Student: The target is a fungal glycoside hydrolase, possibly just one domain of it, and the binder is an antibody Fv.

Target sequence: MSWFTWIALVVALQVVHQVHARAVFAHFMVTNSENYTLTDWEKDMKLAQSAHIDTFALNMAYLDKANDASVAMAFTAANTVGFKLLFSFDYAGNGAWDQAAVIKMIQQYGSNGAYFLCLINLI

Starting design: VH: QVQLVQSGAEVKKPGASVKVSCRASGYTFTFLIISWVRQAPGQGLEWMGWILLDIGGTDYSQKLQGRVTMTTDTSTNTVYMELRTLQSDDTAVYYCARIDGYGGYSSEEGRKSVWGQGTTVTVSS VL: DVVMTQSPLSLPVTLGQPASISCRSSQSLVNLRGNTRLNWFQQGPGQSPRRLIYKVSNRDSGVPDRFSGSGSGTDFTLKISRVEAEDVGVYYCMQDVQYPDTFGGGTKVEIK

Co-folded model of the target and the binder:
């Protein structure tokens, strides 16, 4: 079996298997990043990658100040490192999110290149 | 020396707008939140909103929503606060500030509380 | 919004005597990391505010040790152990647990 035949077989199997549901993510409490620098975010994302974690689910409490500057930092770091992010709105921490605030967060970040996209595979 | 230096005093008529500048010097900005706070004569301090320099994100007090706009010019390390449709009760000293040093940081200098000298805006007919 | 209530509104004091200022918040100032986000500011006549105390009891750089802060939950106190002439001005408590940042109404300290 030639090296090119082996590569083609592995790629075909990976495409069918990988595209449909497999992202490894970790829950990340945004409030714990209150004092993060850009370097701190990059370090955590690289550490996560070394443990085969592809994505953070950013858990955000309503009105938490870390949701502002630290989340902006996280997206900058994720784009630099090749890491993905998605939002988890926490209704238990500081109570229910105002709907307009949820929409504002999604509008500001939802089209960012680092925002996680779940693509449905076409075979 | 970390400093916030504001533009000079302004006298305006009701219905006009004012745009106050705040220039940072003495450090490099990264992911800093600059707040605006005003103080009417003989009154306490009122938070107006903030701007995040690196991405231009803003949040305004509900009282001022629709009348206030904050912007940045990163080439001059300057933030601007514009207040439109001025009324007599907008007469105040306007401060730009790192109120408590809260927010994202690149260095210990970004964690310090720093206030501009204030800009007096007088609205009279 | 978090309402901050100070007392007294005016505090005439004798030089060298202690002064005490109270601040109460409408809700807990403990953030999700367990830090209590209560600050004290001083504004001298014609001056910009400056921070004296952060996180209840931590003095900023250059603040004399005659200033001390205490309290927990919703009740806080700023004390000046021996008032000096330079301490004249208005003192504000402020919470930064959540936006909008809110200030107390102020306490004017003056020498009798």
């Amino acid at each position: 079996m030639s090296w090119f035949t082996w590569i083609a077989l592995v790629v075909a199997l990976q495409v069918v298997h990988q595209v449909h549901a497999r992202a490894v993510f970790a829950h990340f409490m945004v409030t714990n990043s209150e004092n993060y620098t850009l370097t701190d975010w990059e370090k955590d994302m690289k550490l996560a990658q070394s443990a085969h974690i592809d994505t953070f689910a950013l858990n955000m409490a309503y009105l938490d100040k870390a949701n502002d500057a630290s989340v902006a930092m996280a997206f900058t770091a994720a784009n630099t490192v090749g890491f993905k992010l998605l939002f988890s709105f926490d209704y238990a921490g500081n109570g229910a999110w105002d709907q307009a605030a949820v929409i504002k967060m999604i509008q500001q970040y939802g089209s960012n290149g680092a925002y996680f996209l779940c693509l449905i595979n076409l075979i | 020396q970390v400093q916030l230096v504001q533009s000079g005093a302004e006298v305006k008529k009701p219905g006009a707008s004012v745009k106050v500048s705040c220039r940072a010097s003495g450090y490099t900005f990264t992911f800093l939140i600059i707040s605006w706070v005003r103080q009417a004569p003989g009154q306490g301090l009122e938070w107006m909103g903030w701007i995040l320099l690196d991405i231009g994100g803003t949040d305004y007090s509900q009282k001022l929503q629709g009348r206030v706009t904050m912007t940045t010019d990163t080439s001059t390390n300057t933030v601007y606060m514009e207040l439109r449709t001025l009324q007599s009760d907008d007469t105040a000293v306007y401060y730009c500030a790192r109120i408590d040093g809260y927010g994202g940081y690149s260095s210990e200098e970004g964690r310090k509380s720093v206030w501009g000298q204030g800009t007096t805006v007088t609205v009279s007919s | 919004d978090v309402v901050m209530t100070q007392s007294p509104l005016s505090l005439p004091v004798t030089l060298g005597q202690p002064a005490s200022i109270s601040c109460r918040s409408s809700q807990s100032l403990v953030n999700l990391r367990g830090n209590t986000r209560l600050n004290w500011f001083q504004q001298g006549p014609g001056q910009s505010p400056r921070r004296l105390i952060y996180k209840v009891s931590n003095r900023d750089s250059g603040v004399p040790d005659r200033f001390s802060g205490s309290g927990s939950g919703t009740d806080f106190t700023l004390k000046i152990s021996r008032v000096e002439a330079e301490d004249v001005g208005v003192y504000y408590c402020m919470q930064d647990v959540q936006y909008p940042d809110t200030f107390g109404g102020g306490t004017k300290v003056e020498i009798k």

Where is the site?

Tutor: It spans the target's loops around Glu34 and Lys65 and the helical surface around Ala69 and Lys104. Numbering runs sequentially along each chain, not by an antibody scheme. Every structure and binding outcome here is a computed prediction, not a measurement. Each round is compared with the reference, the best design so far.

Student: Do heavy Thr58 to Glu and light Leu32 to Trp undermine what the starting design does well?

Tutor: Yes, predicted binding falls sharply. In the reference, heavy Thr58 hydrogen-bonds through its backbone to target Lys104, and light Leu32 rests against target Thr31. The variant has no reliable placement, so neither the added charge nor the added bulk can be singled out.

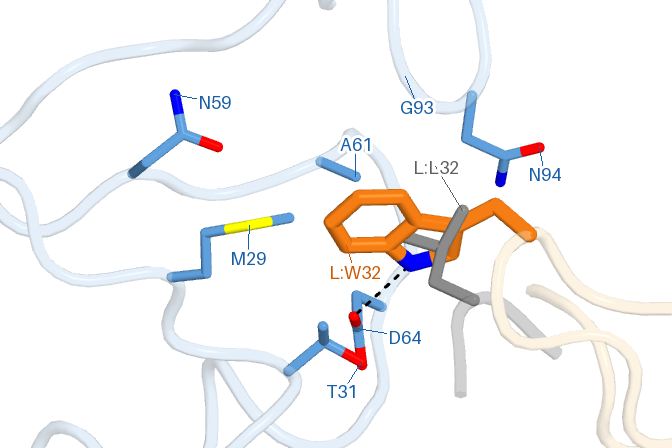
Light Leu32 to Trp near target Met29, Thr31 and Gly93, with the old side chain gray, the new one orange and target residues blue. Each close-up shows one of several predicted models, with close polar atoms joined by dashes; the text goes by what most predictions agree on, which may be fewer bonds.

Student: Do heavy Leu52 to Phe and heavy Asp100 to Asn make a weaker binder?

Tutor: Yes, weaker in the prediction, and its position is uncertain. Leu52 lies against target Ala69, where a ring may fit poorly. Asp100 forms a salt bridge with target Lys65, which neutral Asn cannot do. Either could be responsible.

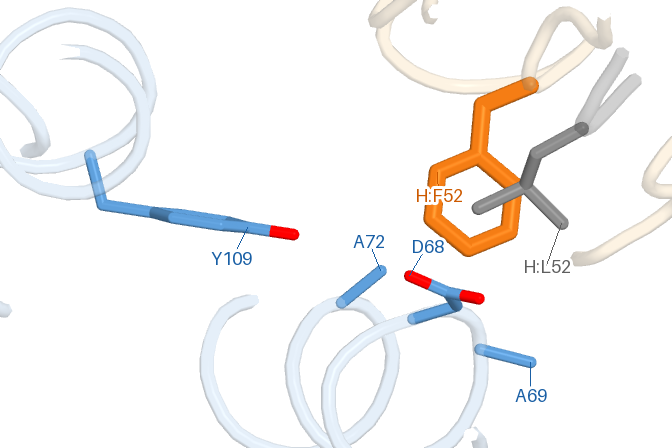
Heavy Leu52 to Phe near target Asp68, Ala69 and Ala72.

Student: How is binding affected by heavy Phe31 to Met with heavy Gly104 to Thr?

Tutor: Very negatively, the model predicts. Phe31 covers target Ala72, Met73 and Thr76, while Gly104 only grazes target Tyr36, Ala69 and Met73. Losing the flat ring or stiffening the loop might matter, but no dependable complex emerges to show which.

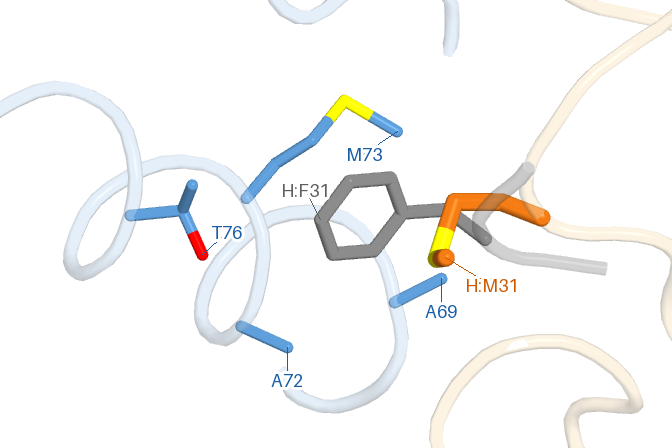
Heavy Phe31 to Met, laid onto the earlier design's pose, near target Ala72, Met73 and Thr76.

Student: Compared with the reference, do heavy Thr58 to Gln and light Arg33 to Leu improve binding?

Tutor: No, predicted binding declines steeply, leaving no trustworthy pose. Light Arg33 lies along target Thr31, Asn32 and Glu34, hydrogen-bonding to the Asn32 backbone and forming a salt bridge with Glu34. Leu can make neither bond, though the mutation at heavy 58, beside target Lys104, may also contribute.

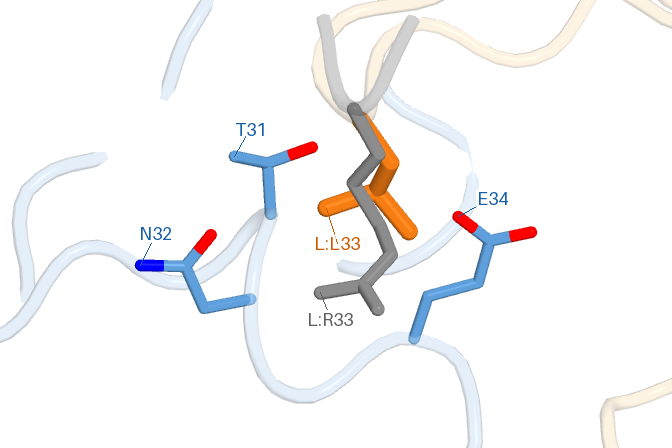
Light Arg33 to Leu, laid onto the earlier design's pose, near target Thr31, Asn32 and Glu34.

Student: Could heavy Ile33 to Tyr and heavy Ile55 to Glu boost binding?

Tutor: No, they likely reduce it greatly. Ile33 sits against target Ala69, and Ile55 brushes target Ala72, Gln108 and Tyr109. Tyr might crowd the alanine, and Glu puts a charge by an uncharged patch, but with the docking unresolved these are guesses.

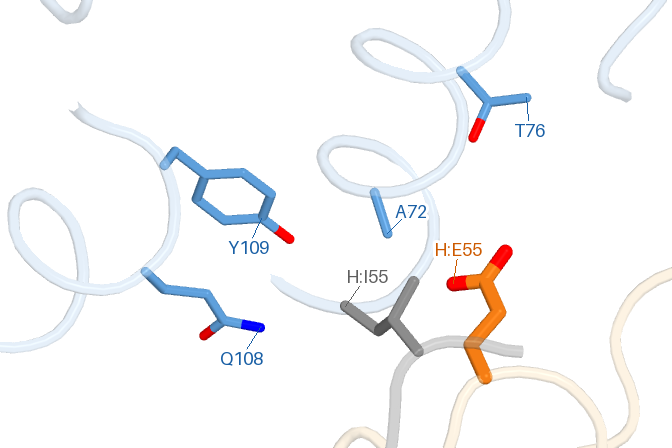
Heavy Ile55 to Glu, laid onto the earlier design's pose, near target Ala72, Gln108 and Tyr109.

Student: Does heavy Ile33 to Val, alone, bind more tightly than the reference?

Tutor: No, it is predicted to bind less tightly. Val is just one carbon smaller, yet the model cannot place this variant with confidence. Ile may be the right size to meet target Ala69. The starting design remains the reference.

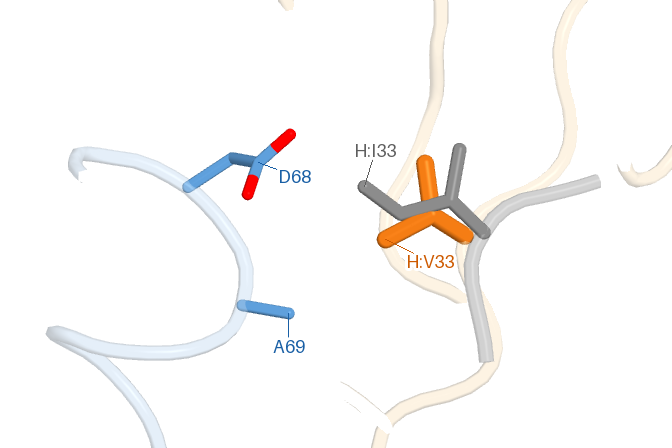
Heavy Ile33 to Val near target Asp68 and Ala69.

Student: Do heavy Phe31 to Asn and light Gln98 to Trp undermine the reference's strengths?

Tutor: No, they build on them, and predicted binding improves. Light Gln98 touches target Leu63, whereas the broad Trp ring also reaches Asp64 and Asn94. Heavy Asn31 keeps target Met73, trading Ala72 and Thr76 for Leu38. The binder shifts, losing backbone hydrogen bonds to target Lys65 and Lys104, so the credit is hard to divide. Both mutations carry forward.

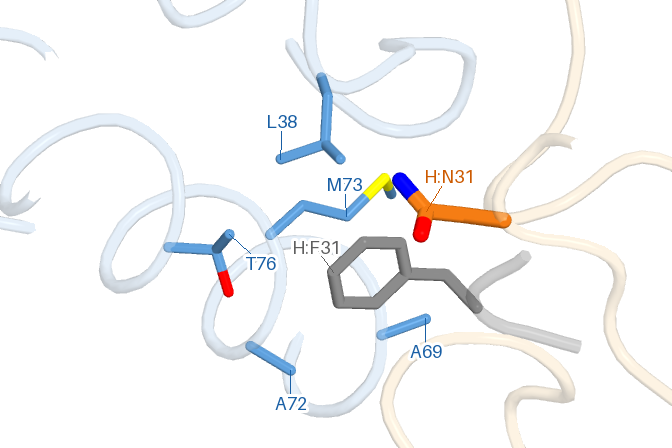
Heavy Phe31 to Asn near target Leu38, Ala72, Met73 and Thr76.

Student: Do heavy Thr58 to Ser and light Tyr99 to Trp make a weaker binder?

Tutor: No, a stronger one, as modelled. Light Trp99 keeps the tyrosine's backbone hydrogen bond and packing with target Leu63, and adds packing against Lys65 and a hydrogen bond to Asp68. An indole suits this, offering both a wide face and an NH donor. Heavy 58 has no lasting contact before or after, so Trp is the likelier cause, though it isn't tested alone. Both join the reference.

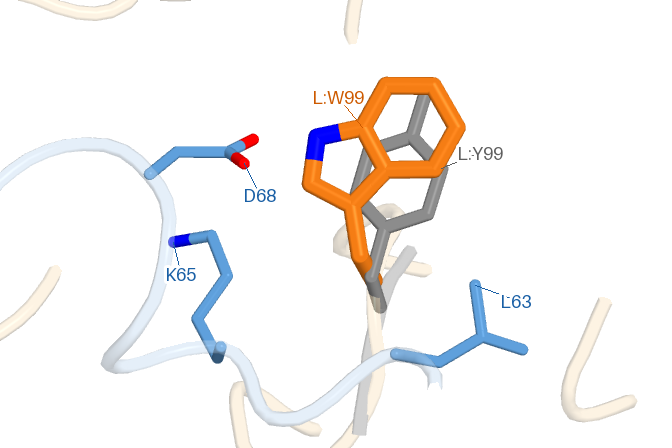
Light Tyr99 to Trp near target Leu63, Lys65 and Asp68.

Student: How is binding affected by heavy Tyr105 to Trp with light Asn31 to Trp?

Tutor: Negatively, by a wide predicted margin. Heavy Tyr105 only skims target Asn35 and Thr37, while light Asn31 hydrogen-bonds to target Glu34. A bulky ring could disrupt that polar contact, but the variant's pose is too uncertain to tell.

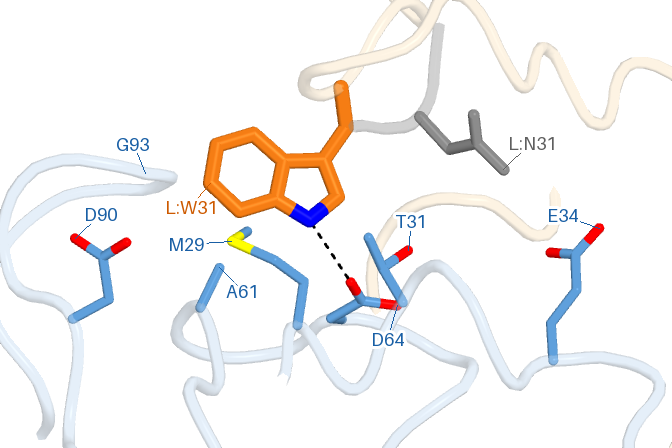
Light Asn31 to Trp near target Met29, Thr31 and Glu34.

Student: Compared with the reference, does heavy Gly57 to Tyr improve binding?

Tutor: Yes, predicted binding improves. Gly57 makes no consistent contact, while Tyr lies against target Asp68 and Ala72 and hydrogen-bonds to Gln108. That new surface apparently outweighs the losses elsewhere, including heavy Asp100's salt bridge to target Lys65. Tyr57 stays.

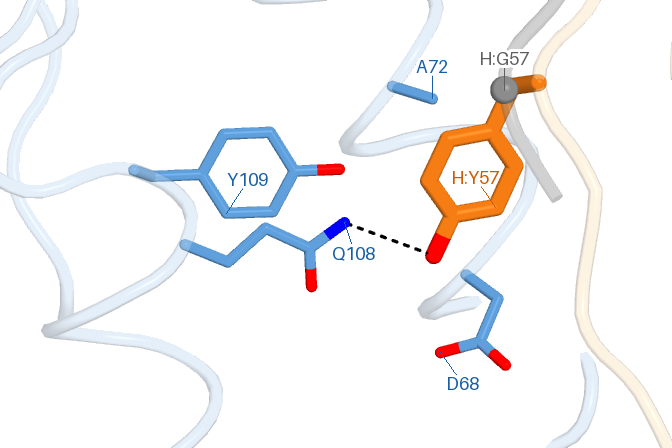
Heavy Gly57 to Tyr near target Asp68, Ala72 and Gln108.

Student: Could heavy Ile33 to Pro and heavy Leu52 to Val boost binding?

Tutor: No, they likely reduce it. Ile33's faint contact with target Ala69 disappears with Pro. Leu52 presses on target Ala69 and Met73, which the shorter Val scarcely reaches. Heavy Trp50 also leaves target Asp68 and Ala69. Together the mutations seem to loosen the cover over this helix, and the reference stands.

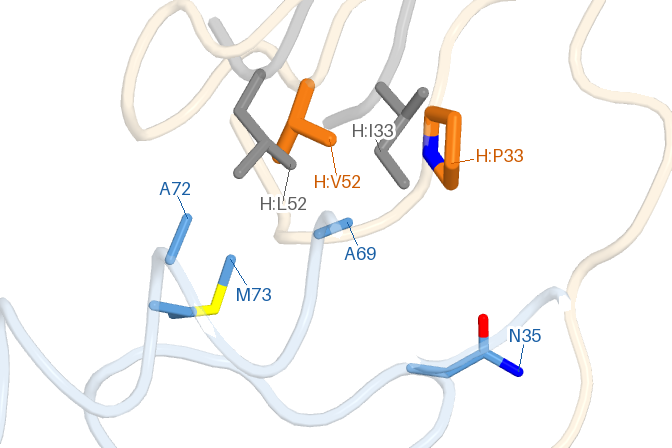
Heavy Leu52 to Val and heavy Ile33 to Pro near target Ala69, Ala72 and Met73.

Student: Does the variant with light Arg33 to Trp and light Asp101 to Glu bind more tightly?

Tutor: No, far less tightly, according to the model. Trp33 finds target Met29 and Asn32 but gives up the arginine's salt bridge to Glu34 and its hydrogen bond to the Thr31 backbone. Glu101 preserves the salt bridge to target Lys65. Losing Arg is therefore the likelier cause, consistent with the Leu variant, though neither isolates it.

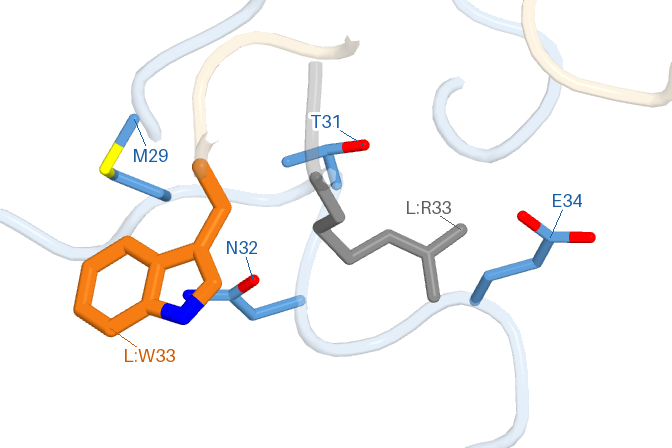
Light Arg33 to Trp near target Met29, Thr31, Asn32 and Glu34.

Student: Does heavy Asn31 to Phe undermine what the reference does well?

Tutor: No, it builds on it, with stronger predicted binding. Asn31 hydrogen-bonds to the backbone of target Asn35 and Tyr36, while Phe returns to Ala72, Met73 and Thr76. The pose shifts, bringing heavy Ile33 onto target Ala69 and heavy Tyr57 against Lys104 and Gln108. A ring on that largely nonpolar patch seems worth more than the hydrogen bonds, which suggests light Trp98 drove the earlier paired gain. Phe31 is kept.

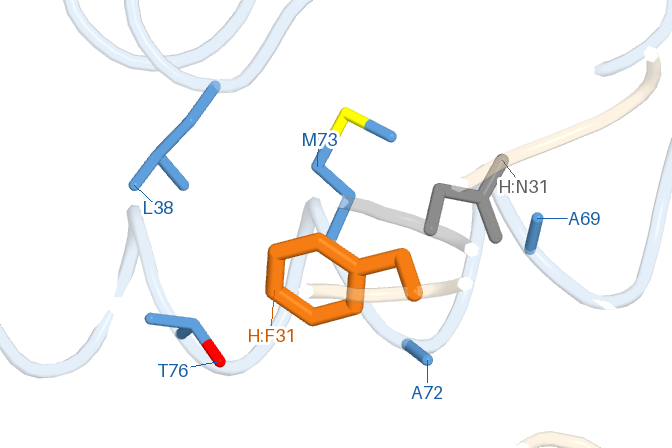
Heavy Asn31 to Phe, with the old binder laid onto the new pose, near target Ala72, Met73 and Thr76.

Student: Do heavy Phe31 to Ala and heavy Tyr102 to His make a weaker binder?

Tutor: Yes, weaker by prediction. Ala31 abandons the phenylalanine's patch and touches target Thr37. Tyr102 leans on target Lys65 and Ala66, whereas His only grazes Asn35. The binder moves, and heavy Tyr57 loses target Lys104 and Gln108. Both smaller side chains give up packing, so either may be to blame.

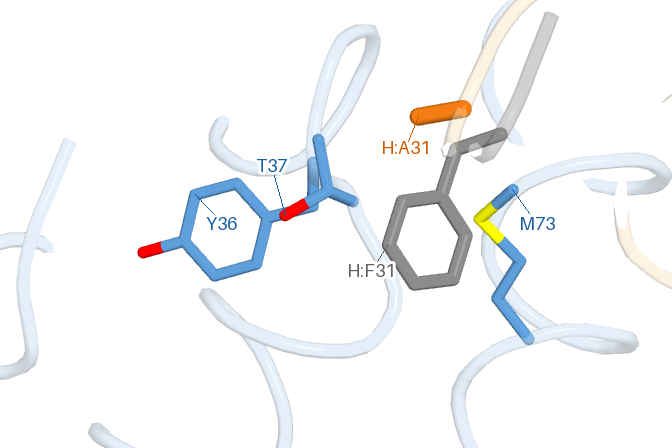
Heavy Phe31 to Ala, with the old binder laid onto the new pose, near target Tyr36, Thr37 and Met73.

Student: Which design is best overall?

Tutor: The one combining heavy Gly57 to Tyr, heavy Thr58 to Ser, light Gln98 to Trp and light Tyr99 to Trp, with heavy Phe31 restored. Its predicted binding is far better than the start's, and its interface is modelled with confidence.

Final design: VH: QVQLVQSGAEVKKPGASVKVSCRASGYTFTFLIISWVRQAPGQGLEWMGWILLDIGYSDYSQKLQGRVTMTTDTSTNTVYMELRTLQSDDTAVYYCARIDGYGGYSSEEGRKSVWGQGTTVTVSS VL: DVVMTQSPLSLPVTLGQPASISCRSSQSLVNLRGNTRLNWFQQGPGQSPRRLIYKVSNRDSGVPDRFSGSGSGTDFTLKISRVEAEDVGVYYCMQDVWWPDTFGGGTKVEIK

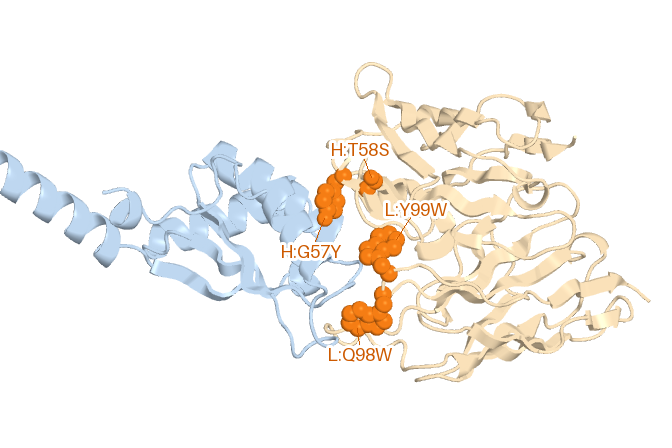
The whole final complex, with the target pale blue, the binder pale orange and side chains that differ from the start as orange spheres.

Student: So what does this target want from a binder?

Tutor: The predictions favor aromatic rings at heavy Phe31, over target Ala72, Met73 and Thr76, and at heavy Tyr57, against Lys104 and Gln108. They also favor light Trp98 and Trp99 around target Leu63, with medium-sized aliphatic heavy Ile33 and Leu52 over Ala69.

Charges are matched in the best model. Target Glu34 meets light Arg33 and Arg37, with hydrogen bonds from light Asn31 and Asn35. Target Lys65 meets heavy Asp100 and light Asp101, flanked by heavy Tyr102, and target Lys104 pairs with heavy Asp59.

The predictions discourage resizing the side chains over target Ala69, replacing Glu34's polar partners with hydrophobic ones, or putting long side chains at heavy 58. Most of those warnings rest on paired mutations, so the firmest evidence is for heavy Phe31, Ile33 and Tyr57, each tested by a single mutation.